Side-chain substitutions in a nanobody against an acylphosphatase

The starting design is a nanobody that sits against the strands and adjoining loops of an acylphosphatase from a Chloroflexota bacterium. The structures described here and all effects on binding come from computational prediction, and none has been measured.

Target sequence: MANAAGVAGPVSAERLTVRVAGRVQGVGFRWWVRRQADRLGVVGWVMNADDERSIEVVAEGSATALTELEQLLHAGPPGAMVESVEAHRGPPSGEFDRFGIMRP

Starting nanobody: EVQLVESGGGLVQPGRSLTLSCAASGFTFSSYFMGWYRQAPGKQRELVAAIGRGVTIYADSVKGRFTISRDNAKNSIYLQMNSLRPEDTALYYCARKLGIWSAPEKIVWGQGTQVTVSS

Predicted complex (target, then binder):
């Protein structure tokens, strides 16, 4: 069951949109990202990209939480090899109530 | 069969506005990311804007001037282009995408609509 909906960080929400490329599919990366997002109180989604070598992450939360998530994405979980991280910041949509794993 | 039909291009003076439309058919429209790309003479095709799954993104060169929108009931996306510059001159393509950043070979392309900005 999902946590209580609509309980987002109220003070300074932002959106982070990231492509992480490298050996990042098939290594537990998406589940690891969800775990980090849950710990940080960040909502949004992650999915495998259709290029078979990257993942896409959309996250909304405080600037501090998003900065920490971005740093974690540069490292990745054990077994992954992150070759590049392309990140963009912008205003949040407010459309997310949890952090999900999406299929392409 | 998947079809994407662009319209709304034309010749305009710098500083003017245009709205591009793309009508889609042959797939479950709401399930896909959609985007606008453009290709100027002698250049590679580049992403202008993309929309899907709660996200919009824009190329840096068009932020603040262009707006992508989608109407799932009409199976359509739009590109509102304000403050047009000569550098925006290009053939504009509607695209069906599997993600925010899709491999070019996985993208389904429309035929394109020409936008020309000159005095």
């Amino acid at each position: 069951m999902a946590n209580a909906a609509g309980v987002a960080g109220p003070v300074s929400a932002e959106r982070l949109t990231v492509r992480v490329a490298g050996r990042v599919q098939g290594v537990g990366f998406r589940w690891w990202v969800r775990r980090q997002a849950d710990r940080l109180g960040v909502v949004g989604w992650v999915m495998n990209a259709d290029d078979e070598r990257s993942i896409e992450v959309v996250a909304e939360g405080s600037a501090t939480a998003l900065t920490e998530l971005e740093q974690l994405l540069h490292a990745g979980p054990p077994g992954a090899m992150v070759e590049s991280v392309e990140a963009h910041r912008g205003p949040p949509s407010g459309e997310f109530d949890r952090f999900g794993i999406m299929r392409p | 069969e998947v079809q994407l039909v662009e319209s709304g291009g034309g010749l305009v003076q710098p500083g003017r506005s245009l709205t591009l439309s793309c009508a889609a058919s042959g797939f479950t429209f709401s399930s896909y990311f959609m985007g606008w790309y453009r290709q100027a003479p002698g250049k590679q095709r580049e992403l202008v804007a993309a929309i899907g799954r709660g996200v919009t993104i824009y190329a840096d060169s068009v932020k603040g001037r262009f707006t992508i929108s989608r109407d799932n009931a009409k199976n359509s996306i739009y590109l509102q282009m304000n403050s047009l510059r000569p550098e925006d001159t290009a053939l504009y393509y509607c695209a069906r995408k599997l993600g925010i950043w899709s491999a070019p070979e996985k993208i389904v392309w429309g035929q394109g609509t020409q936008v020309t900005v000159s005095s």

Residues are numbered sequentially along each chain, without an antibody scheme. In the binder's CDR1, Phe33 rests on target Trp45 and Met47. In CDR2, Arg53 lies against target Trp45 and hydrogen-bonds to it through the backbone, Gly54 makes a backbone hydrogen bond to target Arg15, and Val55 meets target Trp45 and Val58. In CDR3, Ile100 and Trp101 form backbone hydrogen bonds to target Glu56, while Leu98, Ala103 and Lys106 gather around target Asp50. Each mutant is made from, and compared with, the incumbent, the best design so far.

The first mutant combines G54I and A103L, and predicted binding is reduced. The original residues make backbone hydrogen bonds to target Arg15 and Asp50, respectively. Larger side chains may obstruct these close approaches, but the mutant cannot be placed reliably on the target, and the two effects cannot be separated.

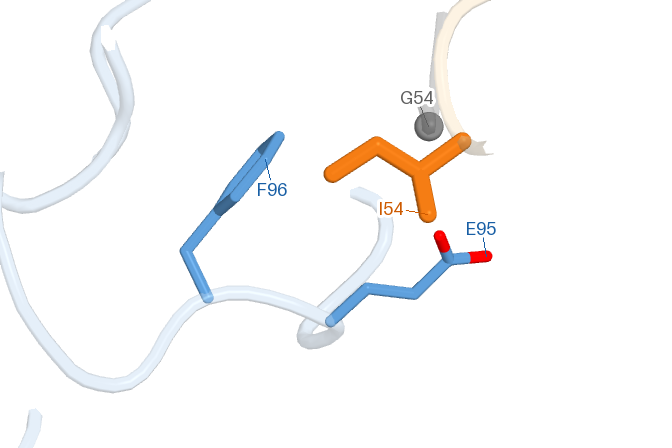
G54I is overlaid on the earlier pose near target Glu95 and Phe96, with the old side chain gray, the new one orange and target residues blue. Throughout, dashed lines are the polar contacts of just the one model drawn; a bond that most other predictions lack is treated as absent in the text.

The pair V55Q and S102H is computed to be unfavorable. Binder Val55 offers a nonpolar surface to target Trp45 and Val58, while Ser102 only grazes target Asp50. A polar amide may suit that hydrophobic patch poorly, though no dependable pose shows what either new residue does.

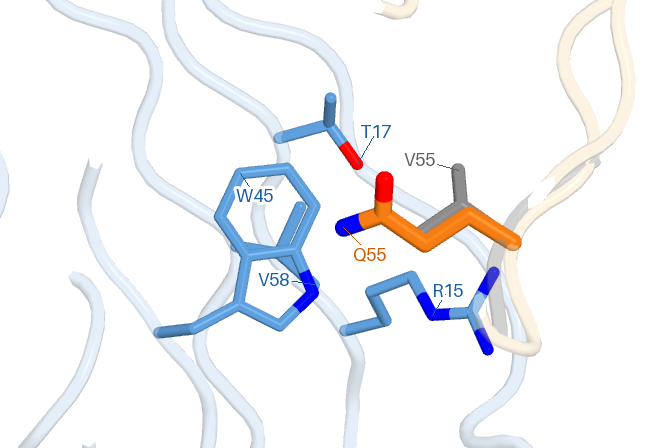
V55Q is overlaid on the earlier pose beside target Arg15, Thr17, Trp45 and Val58.

With V55Y and S102N, predicted binding is also reduced. Tyrosine needs much more room than valine beside target Trp45 and Val58, so crowding is plausible. The pose is uncertain, however, and the asparagine could equally be responsible.

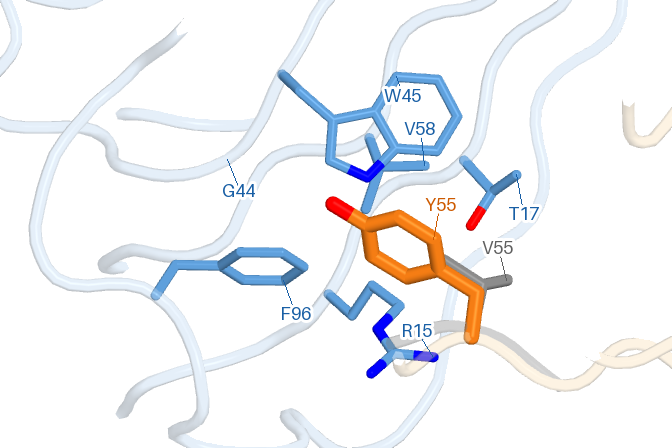
V55Y is overlaid on the earlier pose near target Arg15, Trp45, Val58 and Phe96.

The single substitution L98R improves predicted binding. Leucine sets a hydrocarbon against the target's acidic Asp50, whereas arginine lightly brushes target Met47, Asp50 and Pro104. Binder Ala103 also gains contact with target Asp51. Since the arginine itself touches so little, the benefit may come from positive charge near an acidic loop. This mutant becomes the incumbent.

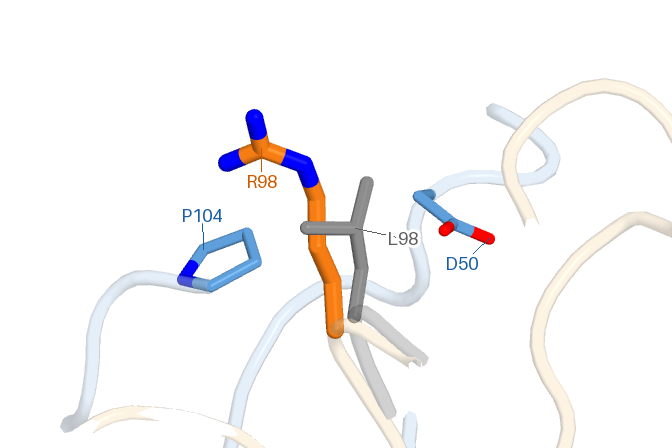
L98R is shown with target Asp50 and Pro104.

G54H on its own is computed to be strongly unfavorable. Glycine at this CDR2 position lies close to target Arg15, and with histidine the complex has no well-defined arrangement. The site probably needs either the small size of glycine or the backbone angles that it adopts more easily than other residues.

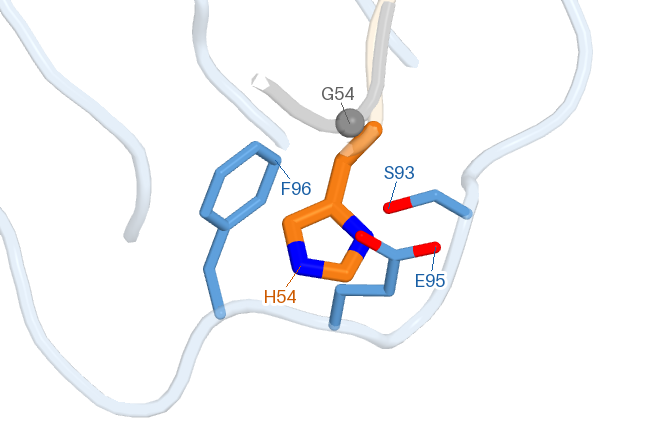
G54H is overlaid on the earlier pose beside target Ser93, Glu95 and Phe96.

Reversing a charge with R98E greatly reduces predicted binding. The arginine's light contacts give way to a complex that cannot be modelled with confidence. Repulsion from target Asp50 would fit the order at this position, with positive arginine ahead of neutral leucine and negative glutamate faring badly.

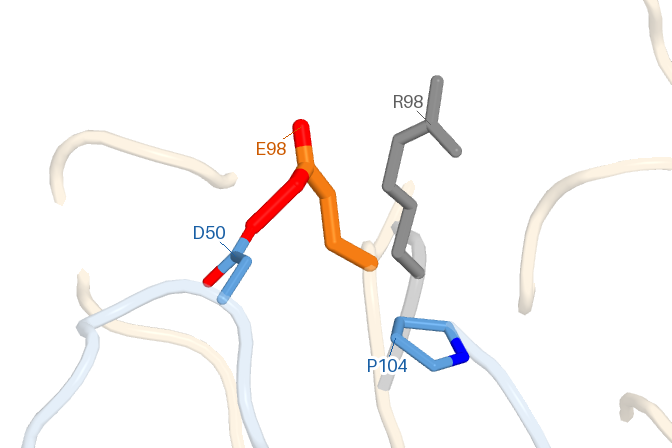
R98E appears alongside target Asp50 and Pro104.

Together, I57L and I100L are computed to be favorable. Both leucines keep the isoleucines' contacts: binder position 57 rests on target His88, and position 100 meets target Trp45 while holding its backbone hydrogen bond to Glu56. The gains lie nearby, where binder Val55 reaches target Arg15 and binder Trp101 hydrogen-bonds to target Glu86. Shifting the side-chain branch points may let the loops settle better, although neither substitution can be credited alone. Both join Arg98 in the incumbent.

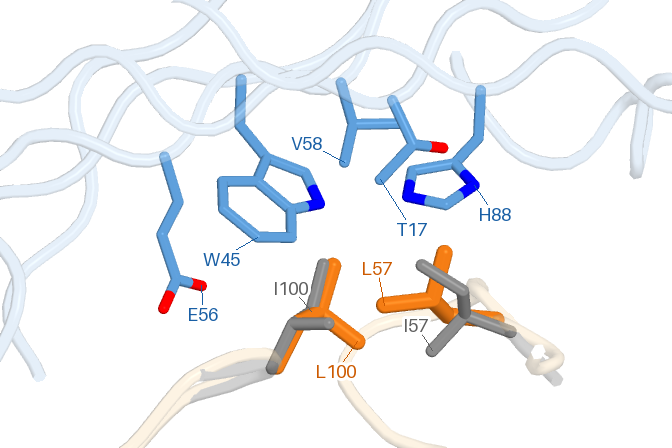
I100L and I57L are shown with target Thr17, Trp45, Glu56, Val58 and His88.

A mutant carrying G54W and G99Y has sharply reduced predicted binding. Binder Gly54 skims target Arg15, Ser93, Glu95 and Phe96, and Gly99 skims target Met47 and Glu56. No trustworthy pose emerges with the aromatic replacements, suggesting that sparse contact at a glycine need not mean spare room.

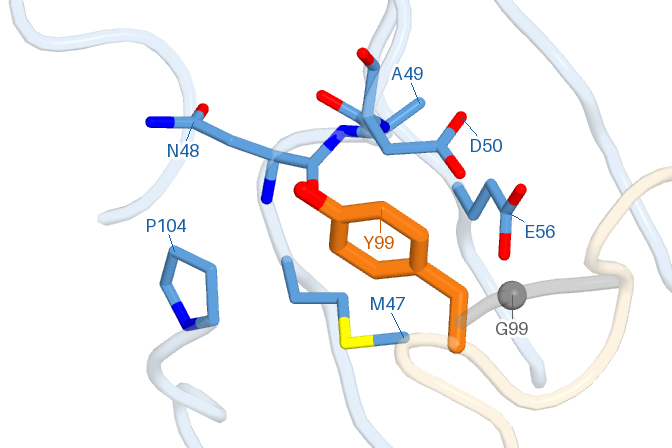
G99Y is shown among target Met47, Asp50, Glu56 and Pro104.

S102F is computed to be highly unfavorable. The binder's serine makes only glancing contact with target Asp50. A large hydrophobic ring may fit badly beside that charged residue or disturb CDR3, but the mutant's placement is too uncertain to tell.

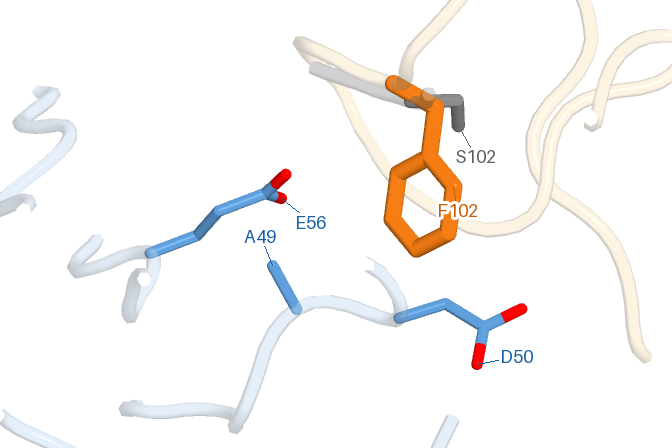
S102F appears with target Ala49, Asp50 and Glu56.

When W101F is paired with K106H, predicted binding is greatly reduced. Phenylalanine covers the same target residues as tryptophan but cannot hydrogen-bond to Glu86. Histidine still bonds to target Asp50, though the lysine's bond to that residue's backbone is gone. Binder Arg53 also loses contact with target Met102, as does binder Ala103 with target Asp51.

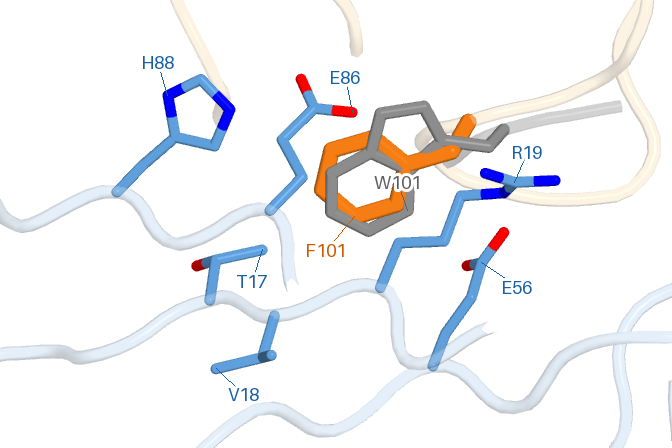
W101F is shown against target Thr17, Val18, Arg19, Glu56, Glu86 and His88.

W101F alone reduces predicted binding, though less severely. The smaller ring still lies across target Thr17, Val18, Arg19, Glu56, Glu86 and His88, but the hydrogen bond to Glu86 disappears, along with binder Ala103's contact with target Asp51. The indole NH of tryptophan therefore seems useful, and the comparison implies that K106H adds its own penalty in the preceding mutant.

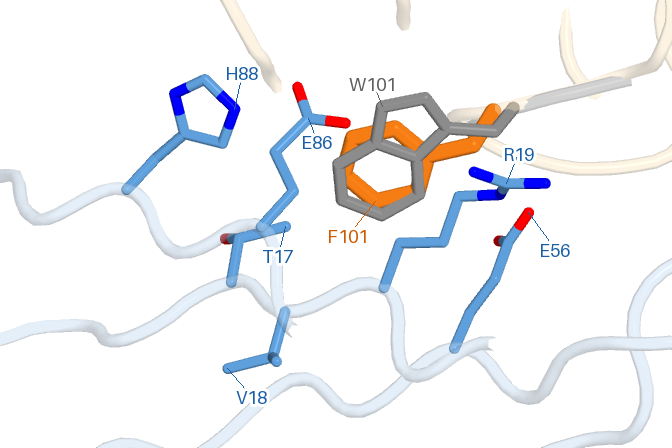
W101F is drawn with target residues including Arg19, Glu86 and His88.

The combination of G99L and K106T is computed to be strongly unfavorable. Leucine adds bulk where glycine passes target Met47 and Glu56, and threonine lacks the reach and charge that lysine brings to target Asp50. Either could explain the result, and there is no reliable structure to decide between them.

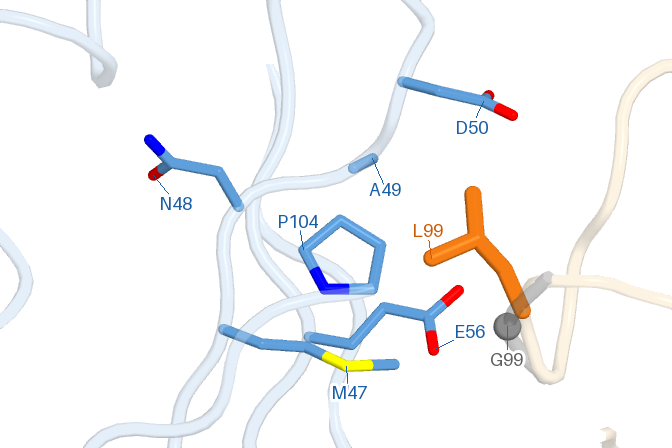
G99L is shown near target Met47, Asp50, Glu56 and Pro104.

With S102N alone, predicted binding is much reduced. Asparagine forms a hydrogen bond to target Asp50, which serine hardly touches. However, binder Ala103 loses both its backbone bond to Asp50 and its contact with target Asp51, and binder Leu100 leaves target Trp45. The new bond appears to come at the expense of the surrounding loop's fit.

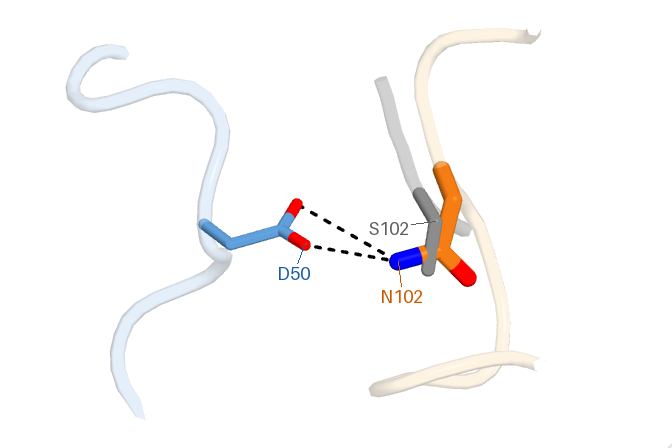
S102N appears beside target Asp50.

R53Y with G54A is computed to be very unfavorable. Tyrosine preserves the arginine's contacts with target Trp45 and Met102 but drops its hydrogen bond to the backbone of target Arg103. Alanine presses against target Glu95 and Phe96, while binder Leu100 loses Trp45. Even a methyl group at position 54 may shift the binder, although the tyrosine's share is unknown.

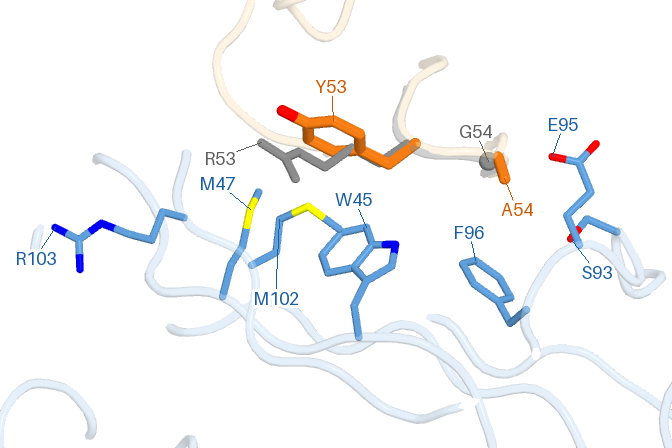
R53Y and G54A are shown with target Trp45, Glu95, Phe96, Met102 and Arg103.

Predicted binding is greatly reduced by R53E together with W101F. Glutamate stays against target Trp45 and Met102 without bonding to Arg103, and phenylalanine gives up target Val18 and Glu86. Binder Lys106 loses its bond to the backbone of target Asp50, and a new contact between binder Val55 and target Phe96 does not compensate. The loss exceeds that of W101F alone, suggesting an added cost from the glutamate.

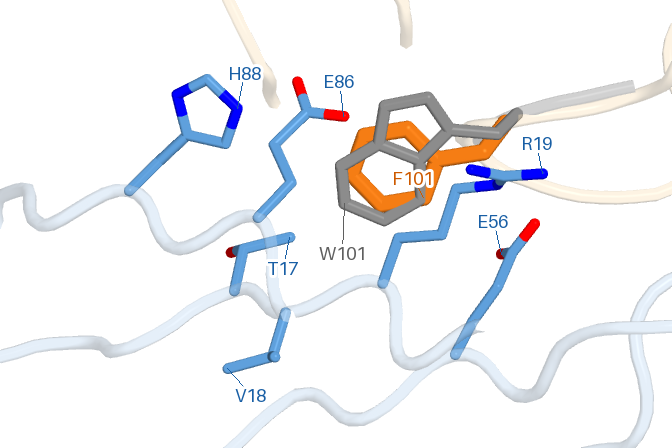
W101F is seen near target Thr17, Val18, Glu56 and Glu86.

Combining F29V with W101F is likewise computed to be strongly unfavorable. Binder Phe101 again lacks contact with target Val18 and Glu86, and Lys106 loses its hydrogen bond to target Asp50. Neither residue at binder position 29 touches the target steadily, so direct contacts there do not explain the extra penalty. Phe29 may support CDR1 from within.

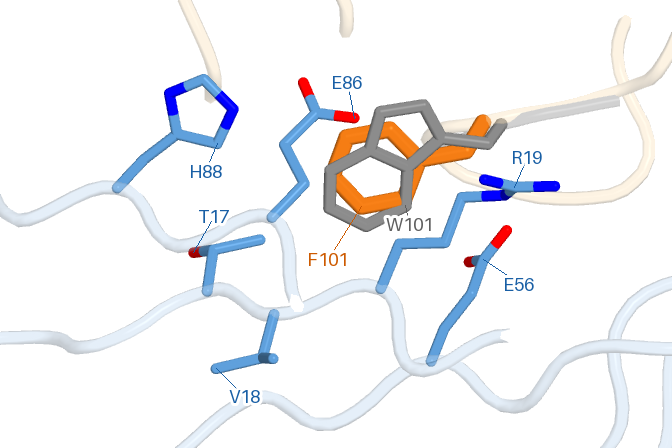
W101F is displayed with target Val18, Arg19, Glu86 and His88.

With R53G and V55A, predicted binding is improved. Glycine retains the backbone hydrogen bond to target Trp45 while shedding the arginine's other contacts with Trp45, Met102 and Arg103. Alanine keeps only target Val58, and binder Thr56 loses a backbone bond to target Arg15, but binder Phe33 now reaches target Met102. These changes, mostly losses, do not readily explain the gain; smaller side chains may let CDR2 sit with less strain. The substitutions enter the incumbent as a pair, their separate effects unknown.

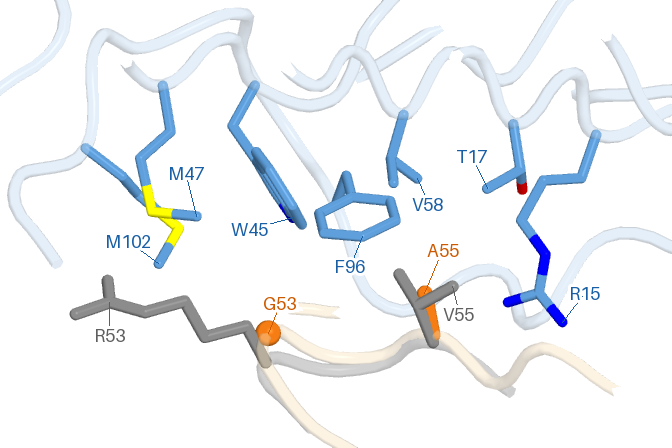
R53G and V55A are shown with target Arg15, Trp45, Val58 and Met102.

G54H accompanied by R98K is computed to be highly unfavorable. Histidine keeps the glycine's backbone bond to target Arg15 and adds a hydrogen bond to Glu95, while lysine only brushes target Asp50, against which the incumbent's arginine now rests. Binder Gly53 loses its bond to target Trp45, and Ala103 parts from target Asp51. Given its earlier effect alone, G54H may account for much of the loss.

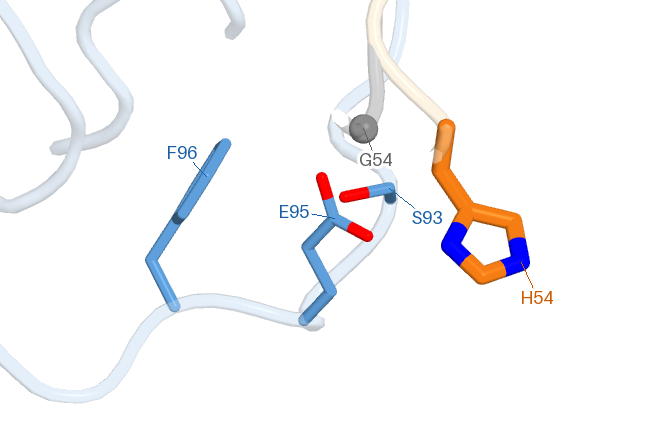
G54H appears beside target Ser93, Glu95 and Phe96.

For L57G with G99L, predicted binding is sharply reduced. One substitution removes the side chain resting on target His88, and the other adds bulk near target Met47 and Glu56. Lost packing and crowding are both plausible, but the mutant has no convincing pose in which to examine them.

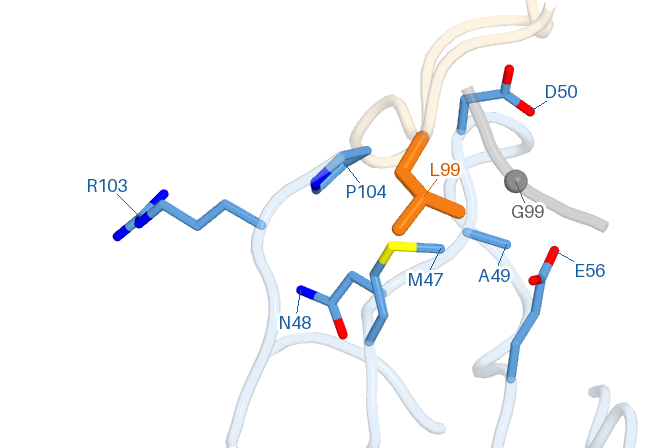
G99L is overlaid on the earlier pose near target Met47, Asp50, Glu56 and Pro104.

The best design overall carries R53G, V55A, I57L, L98R and I100L. Its predicted binding is greatly improved over the start, and its interface is modelled with confidence.

Final nanobody: EVQLVESGGGLVQPGRSLTLSCAASGFTFSSYFMGWYRQAPGKQRELVAAIGGGATLYADSVKGRFTISRDNAKNSIYLQMNSLRPEDTALYYCARKRGLWSAPEKIVWGQGTQVTVSS

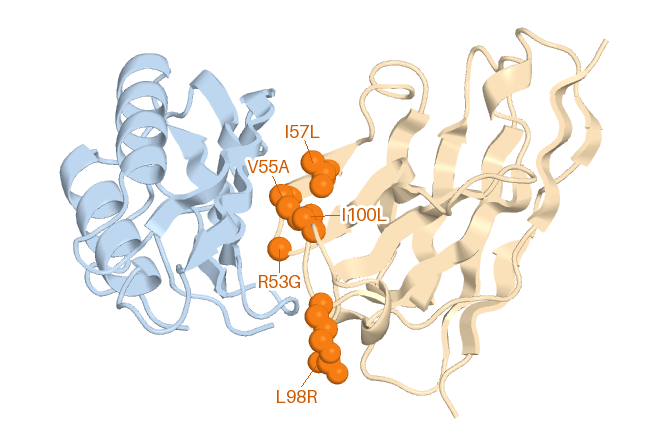
The final complex is shown with the target pale blue, the binder pale orange and side chains that differ from the start as orange spheres.

Against this target, the predictions favor aromatic and aliphatic side chains over the strands. Binder Trp101 spans the surface from target Thr17 to His88 and supplies a hydrogen bond to Glu86 that phenylalanine cannot. Binder Phe33 covers target Trp45, Met47 and Met102, Leu100 meets target Trp45, and Leu57 meets target His88, which also hydrogen-bonds to framework Lys63. Beside the target's acidic Asp50 and Asp51, the preference is for long, positive side chains, as in binder Arg98 and Lys106, with Ala103 lying close to the loop.

The predictions also favor small residues around the backbone hydrogen bonds to target Arg15, Trp45, Asp50 and Glu56: glycine at binder position 54, serine at 102, Gly53 paired with Ala55, and probably glycine at 99, which is varied only in double mutants. They weigh against added bulk at 54, 99 or 102, negative charge at 98, and phenylalanine at 101, and against a new side-chain hydrogen bond that comes with the loss of a neighboring backbone bond.